Scientist: The target is small ribosomal subunit protein uS15, possibly a single domain of it: MPITKEEKQKVIQEFARFPGDTGSTEVQVALLTLRINRLSEHLKVHKKDHHSHRGLLMMVGQRRRLLRYLQREDPERYRALIEKLGIRG
The starting design is an antibody Fv, with VH and VL numbered sequentially along each chain: VH: EVQLVQSGAEVKKPGDSLKISCKGSGYSFTFSYIGWVRQKPGKGLEWMGIIDAFDSDTRYSPSSLGQVSISVDKSISTAYLQWSSLKASDTAMYYCARLTQDVTPGGIYYYLAYWGQGTLVTVSS VL: QSVLTQPPSVSAAPGQKVTISCSGSNSNIENNYMSWYQQLPETAPKLLIYENSNRASGIPDRFSGSKSGTSATLGITGLQTGDEADYYCGTWLISEDLWVFGTGTKVTVL
Where does it sit?

Colleague: Mostly on target helices, plus the tail at G86, I87 and R88. In the model, VH F31 fills a greasy pocket of V11, F15, A30, T33, L34 and L85. VH R98 hydrogen-bonds to the backbone of E83 and K84, and VH Q101 meets N37 and the tail. VH D52 and D57 lie near target E41, a like charge, while VL D97 pairs with K44. Everything here is computed, not measured: the structures are predicted, and each mutation's effect is inferred from how the prediction model rates the interface. Whether any candidate really binds is unknown.

Scientist: After the F to M mutation at VH position 31, does binding to the target go down?

Colleague: Yes, predicted binding goes down, by a large margin, so the starting design remains the current lead. F31 packs in the pocket; with M31 the model finds no placement it trusts. Methionine is also greasy, so perhaps what is missed is the flat aromatic ring.

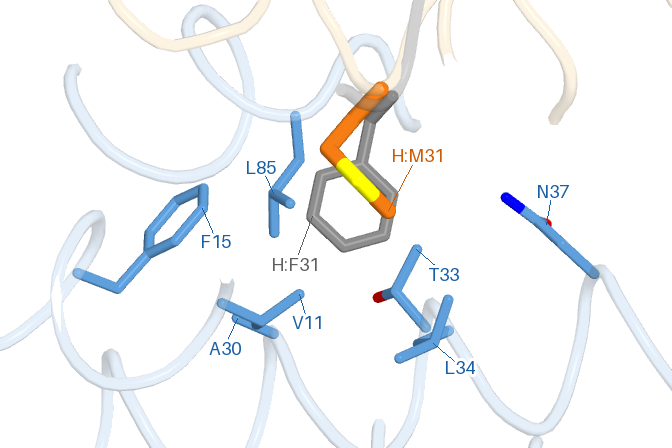
VH F to M at position 31, laid onto the earlier design's pose, with target V11, F15, A30, T33, L34, N37 and L85; old side chain gray, new one orange, target residues blue. In every panel, a dashed line is a polar contact in that particular model; the text counts only contacts that most of the models share.

Scientist: Is binding lost with F to N at VH position 31 together with E to W at VL position 51?

Colleague: Yes, predicted binding declines sharply, and the lead stays. No reliable pose emerges. Asparagine is polar and probably suits the greasy pocket poorly. VL E51 has only marginal contact with target R88 here, but the two mutations came together, so the blame can't be divided.

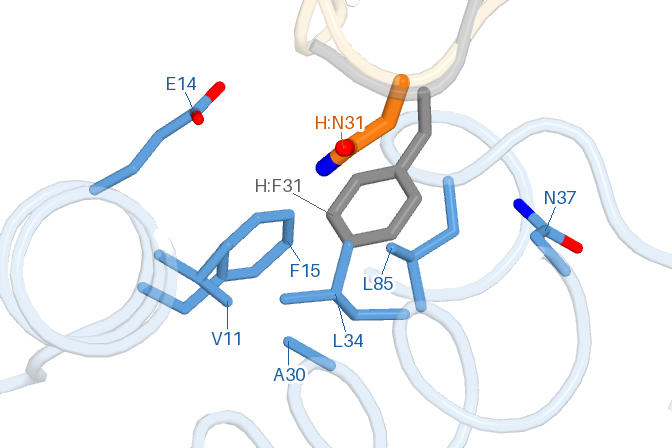
VH F to N at position 31, laid onto the earlier design's pose, with target V11, E14, F15, A30, L34, N37 and L85.

Scientist: Does D to N at VH position 55 improve binding, or is it a liability?

Colleague: It improves predicted binding, by a large margin, and becomes the current lead. Neither D55 nor N55 holds a steady contact with the target, so the contacts don't explain the gain. One possibility is that removing a negative charge helps on a side of VH that already has acidic residues near target E41. The one new contact listed, VH K74 near target K10, pairs like charges and is unlikely to be the reason.

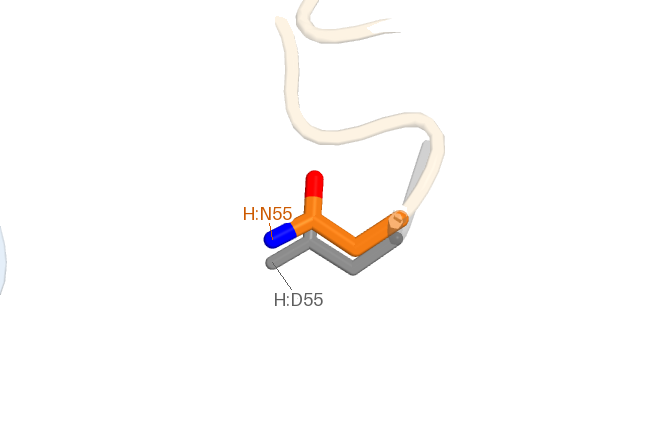
VH D to N at position 55, with no target residue close enough to be drawn.

Scientist: Is the VH R to K variant at position 98 predicted to bind the target more strongly?

Colleague: No, it appears to bind much more weakly, and the lead is unchanged. R98 hydrogen-bonds to the backbone of target E83 and K84; K98 only grazes E83 and G86. Both side chains are positive, so charge alone seems insufficient. Arginine can form more hydrogen bonds, which may be what counts. New packing of VH P105 on target L57 doesn't compensate.

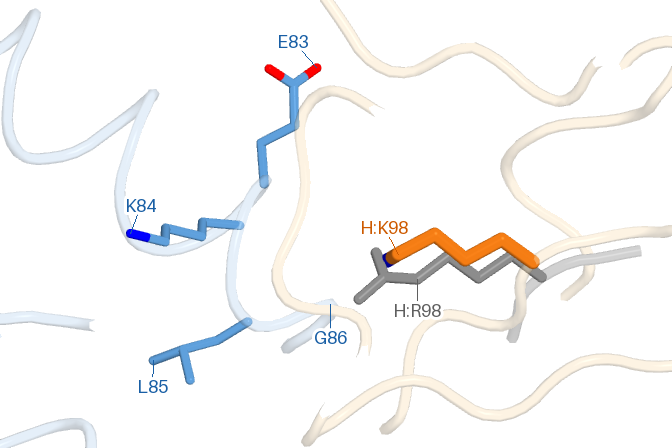
VH R to K at position 98, with target E83, K84, L85 and G86.

Scientist: With D to N at VH position 52 and D to Y at VL position 97 together, does binding go down?

Colleague: No, predicted binding goes up, and this pair joins the lead. D52 had no steady contact in that lead; N52 hydrogen-bonds to target E41, plausibly because a neutral amide suits an acidic neighbor better than another acid does. At VL 97, the salt bridge to K44 disappears but the tyrosine still packs on that lysine, and VH D57 now forms a salt bridge with it. VH Q101 loses its hydrogen bond to N37. Neither mutation can be credited alone.

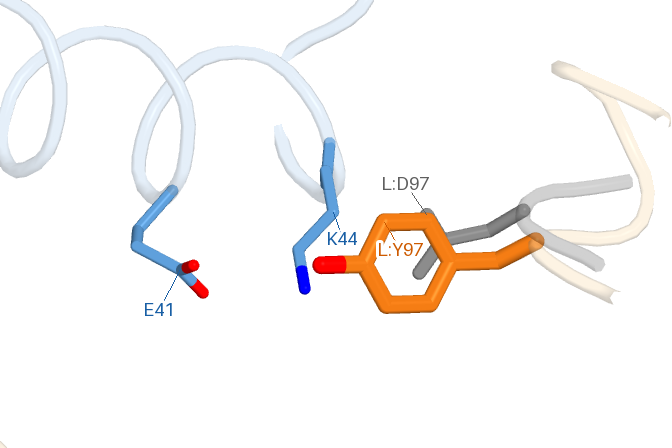
VL D to Y at position 97, with target E41 and K44.

Scientist: Is binding lost with F to G at VH position 29?

Colleague: Yes, predicted binding falls steeply, and the lead holds. F29 has no steady target contact, so the interface doesn't explain it. Perhaps the big greasy side chain supports its own loop, which glycine would leave more flexible. No trustworthy pose comes out.

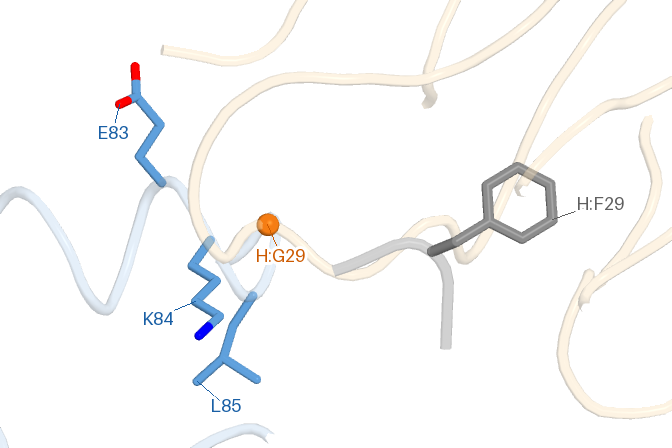
VH F to G at position 29, laid onto the earlier design's pose, with target E83, K84 and L85.

Scientist: Does Q to Y at VH position 101 improve binding, or is it a liability?

Colleague: It's a liability, a large one by prediction, and the lead stays. Q101 shares backbone-to-backbone hydrogen bonds with target G86 and R88. With tyrosine the antibody settles in a different pose, where Y101 packs on Q13 and hydrogen-bonds to the backbone of E14. The bulky ring may simply not fit the original spot.

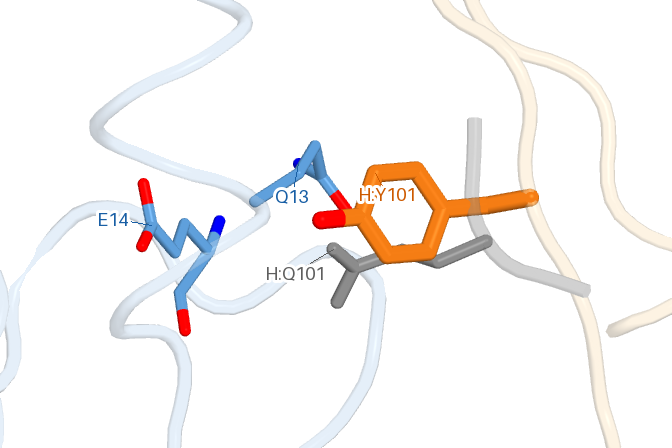
VH Q to Y at position 101, with the old binder laid onto the new pose and target Q13 and E14 shown.

Scientist: Is the VL Y to T variant at position 50 predicted to bind the target more strongly?

Colleague: Yes, it appears to bind more strongly, and it becomes the current lead. Y50 packs on target R88, while T50 hardly reaches it. The gains are elsewhere: VH Y33 packs on N37 and hydrogen-bonds to E41, and VH N55 also hydrogen-bonds to E41. Some packing goes, from VH Y27 on K84, S28 on F15 and V103 on L56. Perhaps the smaller side chain lets the antibody settle slightly differently.

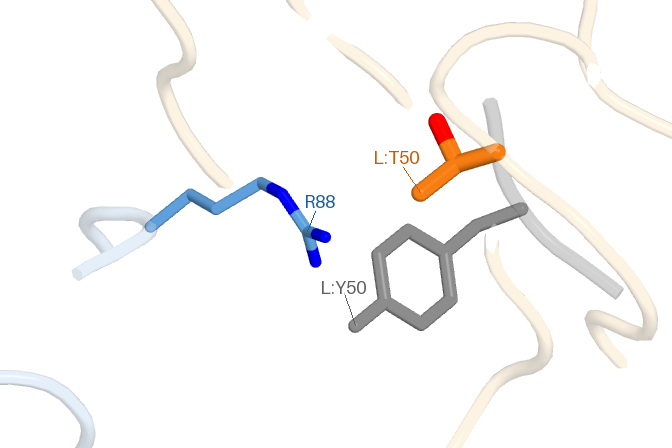
VL Y to T at position 50, with target R88.

Scientist: After G to R at VH position 106, does binding go down?

Colleague: No, it stays about level by prediction, so the lead is kept. Glycine and arginine alike have only slight contact with target H53. The long, charged side chain seems to find no partner.

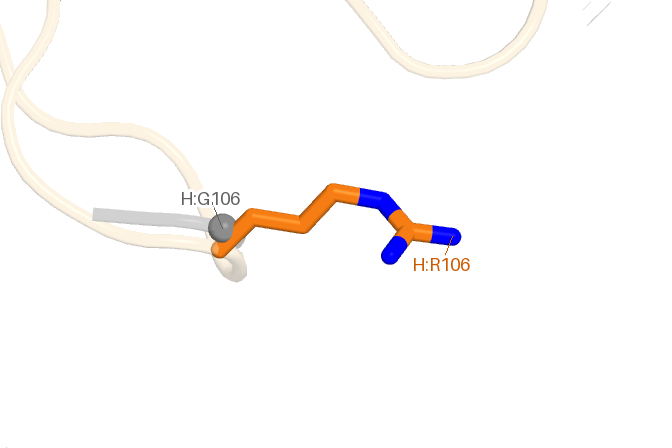
VH G to R at position 106, with no target residue close enough to be drawn.

Scientist: Is binding lost with Q to E at VH position 101?

Colleague: Yes, predicted binding drops heavily, and the lead remains. In this lead Q101 hydrogen-bonds to target N37 and R63, packs on I87 and keeps its backbone bonds to G86 and R88. With glutamate no dependable pose appears. Glutamate is similar in size and could attract R63, so the likely loss is the neutral amide, though the contacts don't prove it.

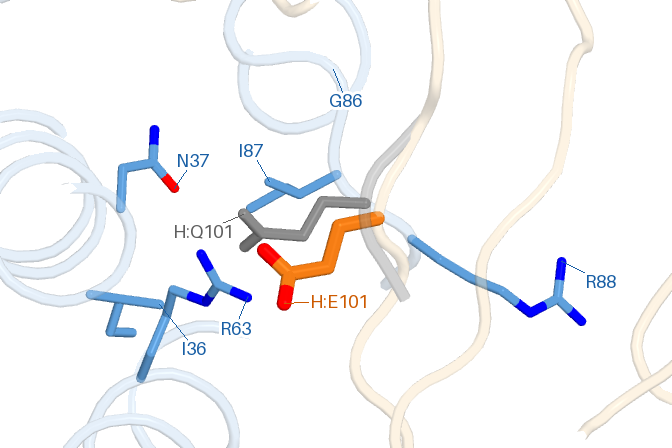
VH Q to E at position 101, laid onto the earlier design's pose, with target I36, N37, R63, G86, I87 and R88.

Scientist: Does Q to W at the same VH position 101 improve binding, or is it a liability?

Colleague: It's a liability, again large by prediction, and the lead doesn't change. The model can't place this candidate with confidence. Tryptophan is much bulkier and lacks the amide that can serve N37 and R63, so both size and polarity may count against it.

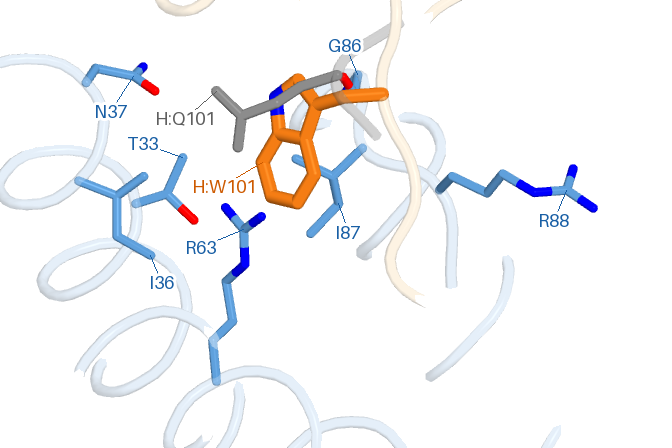
VH Q to W at position 101, laid onto the earlier design's pose, with target T33, I36, N37, R63, G86, I87 and R88.

Scientist: Is the VH F to W variant at position 31 predicted to bind the target more strongly?

Colleague: No, it appears to bind far more weakly, and the lead stays. F31 still fills its pocket in this lead; W31 gives no pose worth trusting. Tryptophan is greasy and aromatic too, so its larger size is the likelier problem.

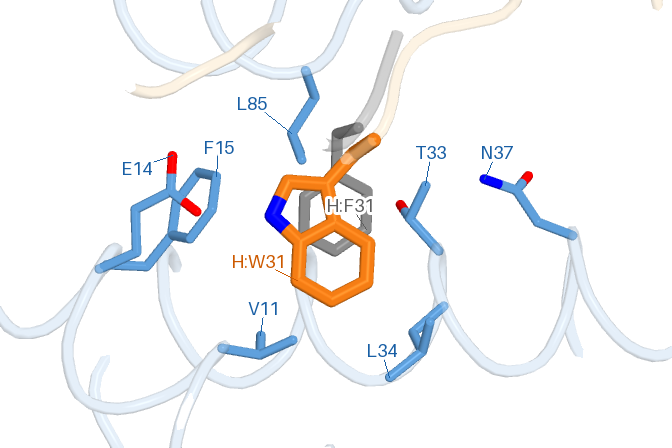
VH F to W at position 31, laid onto the earlier design's pose, with target V11, E14, F15, T33, L34, N37 and L85.

Scientist: After E to D at VL position 51, does binding go down?

Colleague: Yes, it goes down a great deal by prediction, and the lead is kept. In this lead E51 packs on target R88 and forms a salt bridge with it. Aspartate has the same charge on a shorter side chain, so reach may matter. The model finds no secure pose for it.

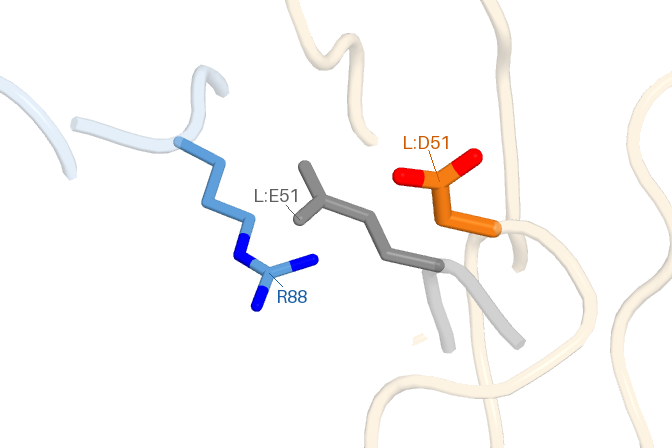
VL E to D at position 51, with target R88.

Scientist: Is binding lost with F to M at VH position 31, now made on the current lead?

Colleague: No, it's gained by prediction, and this candidate becomes the lead. M31 keeps F15, T33, L34 and L85 but gives up V11 and A30. VH Y27 packs on K84 again, and S28 on F15. The same mutation fails badly on the starting design, so a missing ring can't be the whole story: the surroundings matter. Methionine's flexible, greasy chain may suit the pocket in this altered setting, but the contacts don't show which earlier mutation makes the difference.

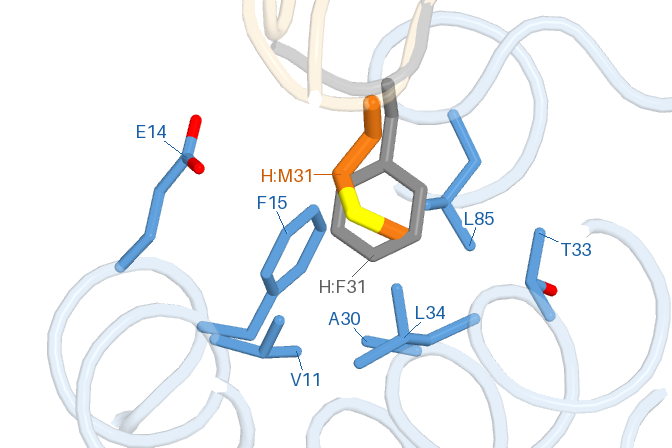
VH F to M at position 31, with target V11, E14, F15, A30, T33, L34 and L85.

Scientist: Does L to G at VH position 99 improve binding, or is it a liability?

Colleague: It's a liability, with a plain predicted loss, and the lead stands. Both residues touch target G86 only lightly. What disappears is nearby: VH R59 packing on K44, and T100 and Y111 packing on R88. Glycine may make the loop too flexible to hold these in place.

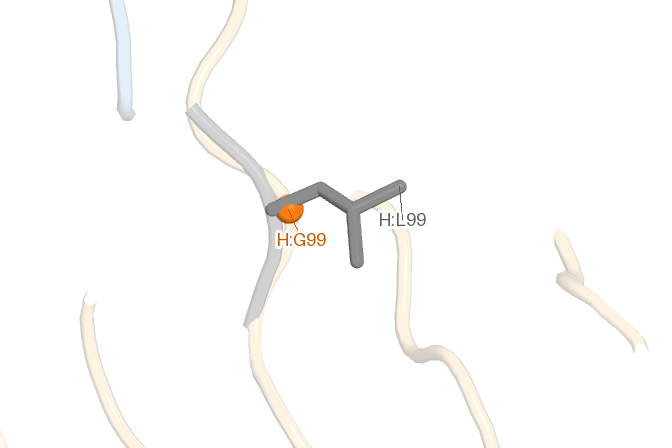
VH L to G at position 99, with no target residue close enough to be drawn.

Scientist: Is the VH G to H variant at position 106 predicted to bind the target more strongly?

Colleague: No, it appears comparable, so the lead stays. H106 gains a hydrogen bond to target H53, but through its backbone, not its new side chain. That fits the arginine result: side chains here seem to add little.

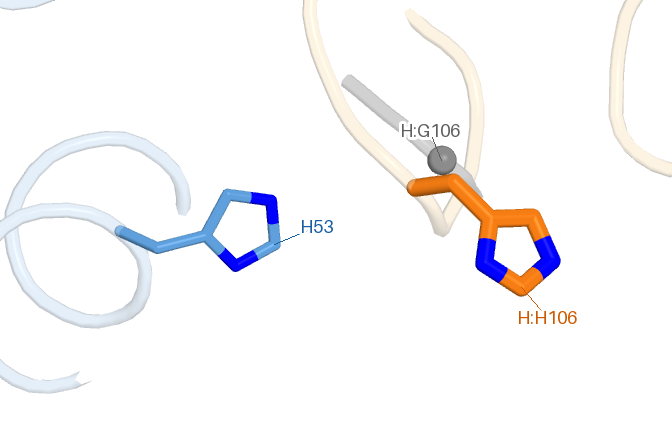
VH G to H at position 106, with target H53.

Scientist: After D to Y at VH position 57, does binding go down?

Colleague: Yes, far down by prediction, and the lead is unchanged. D57 sits uncomfortably near E41 but forms a salt bridge with K44. Y57 packs on target R17 instead, and VH N52, R59 and T100 lose packing on E41, K44 and R88. Losing the negative charge that pairs with K44 probably hurts.

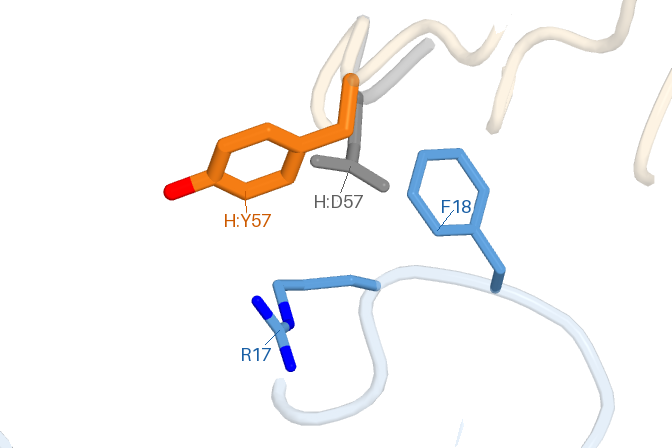
VH D to Y at position 57, with the old binder laid onto the new pose and target R17 and F18 shown.

Scientist: Is binding lost with I to V at VH position 108?

Colleague: No, it's preserved by prediction, with no real change, so the lead stays. V108 keeps its packing on target L56 but loses I36, as a slightly smaller greasy side chain might. VH G106 gains a backbone hydrogen bond to H53.

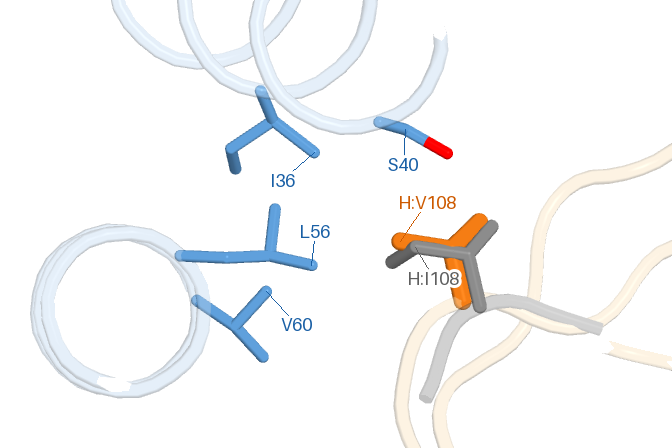
VH I to V at position 108, with target I36, S40, L56 and V60.

Scientist: Which candidate is the overall best, then?

Colleague: The one carrying VH F31M, D52N and D55N with VL Y50T and D97Y. It is predicted to bind far better than the start, with a confidently modelled interface: VH: EVQLVQSGAEVKKPGDSLKISCKGSGYSFTMSYIGWVRQKPGKGLEWMGIINAFNSDTRYSPSSLGQVSISVDKSISTAYLQWSSLKASDTAMYYCARLTQDVTPGGIYYYLAYWGQGTLVTVSS VL: QSVLTQPPSVSAAPGQKVTISCSGSNSNIENNYMSWYQQLPETAPKLLITENSNRASGIPDRFSGSKSGTSATLGITGLQTGDEADYYCGTWLISEYLWVFGTGTKVTVL

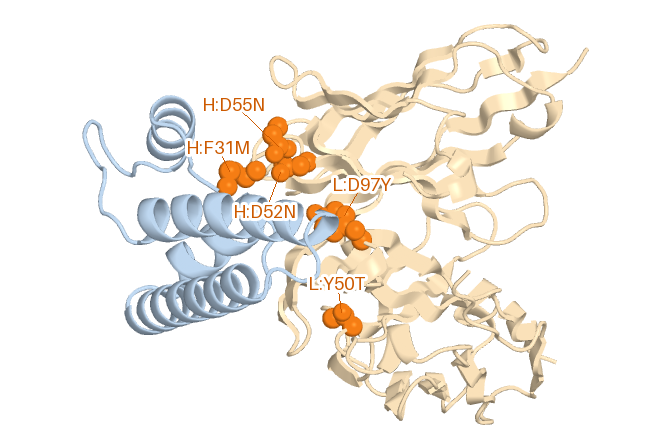
The whole final complex, target pale blue and binder pale orange, with the side chains that differ from the start as orange spheres.

Scientist: What does this target want from a binder?

Colleague: The predictions favor a greasy side chain at VH 31 for the pocket around F15, L34 and L85. Phenylalanine works, and methionine works better in the final setting but not in the original one. Tryptophan fails, as does asparagine, though that was tested alongside a VL change. At VH 98 they favor arginine over lysine, for the backbone of E83 and K84. At VH 101 they favor glutamine, near N37, R63 and the tail; tyrosine, tryptophan and glutamate all do badly.

Around E41 and K44, charge needs placing with care. Asparagine is favored at VH 55, and probably at 52, where the gain is shared with VL D97Y. VH D57 is worth keeping for K44. On VL, glutamate at 51 suits R88 better than aspartate, and threonine at 50 is favored over tyrosine.

Residues with little direct contact deserve caution too: glycine at VH 29 or 99 is predicted to hurt. VH 106 and 108 tolerate the changes tried, so they offer freedom rather than clear gains.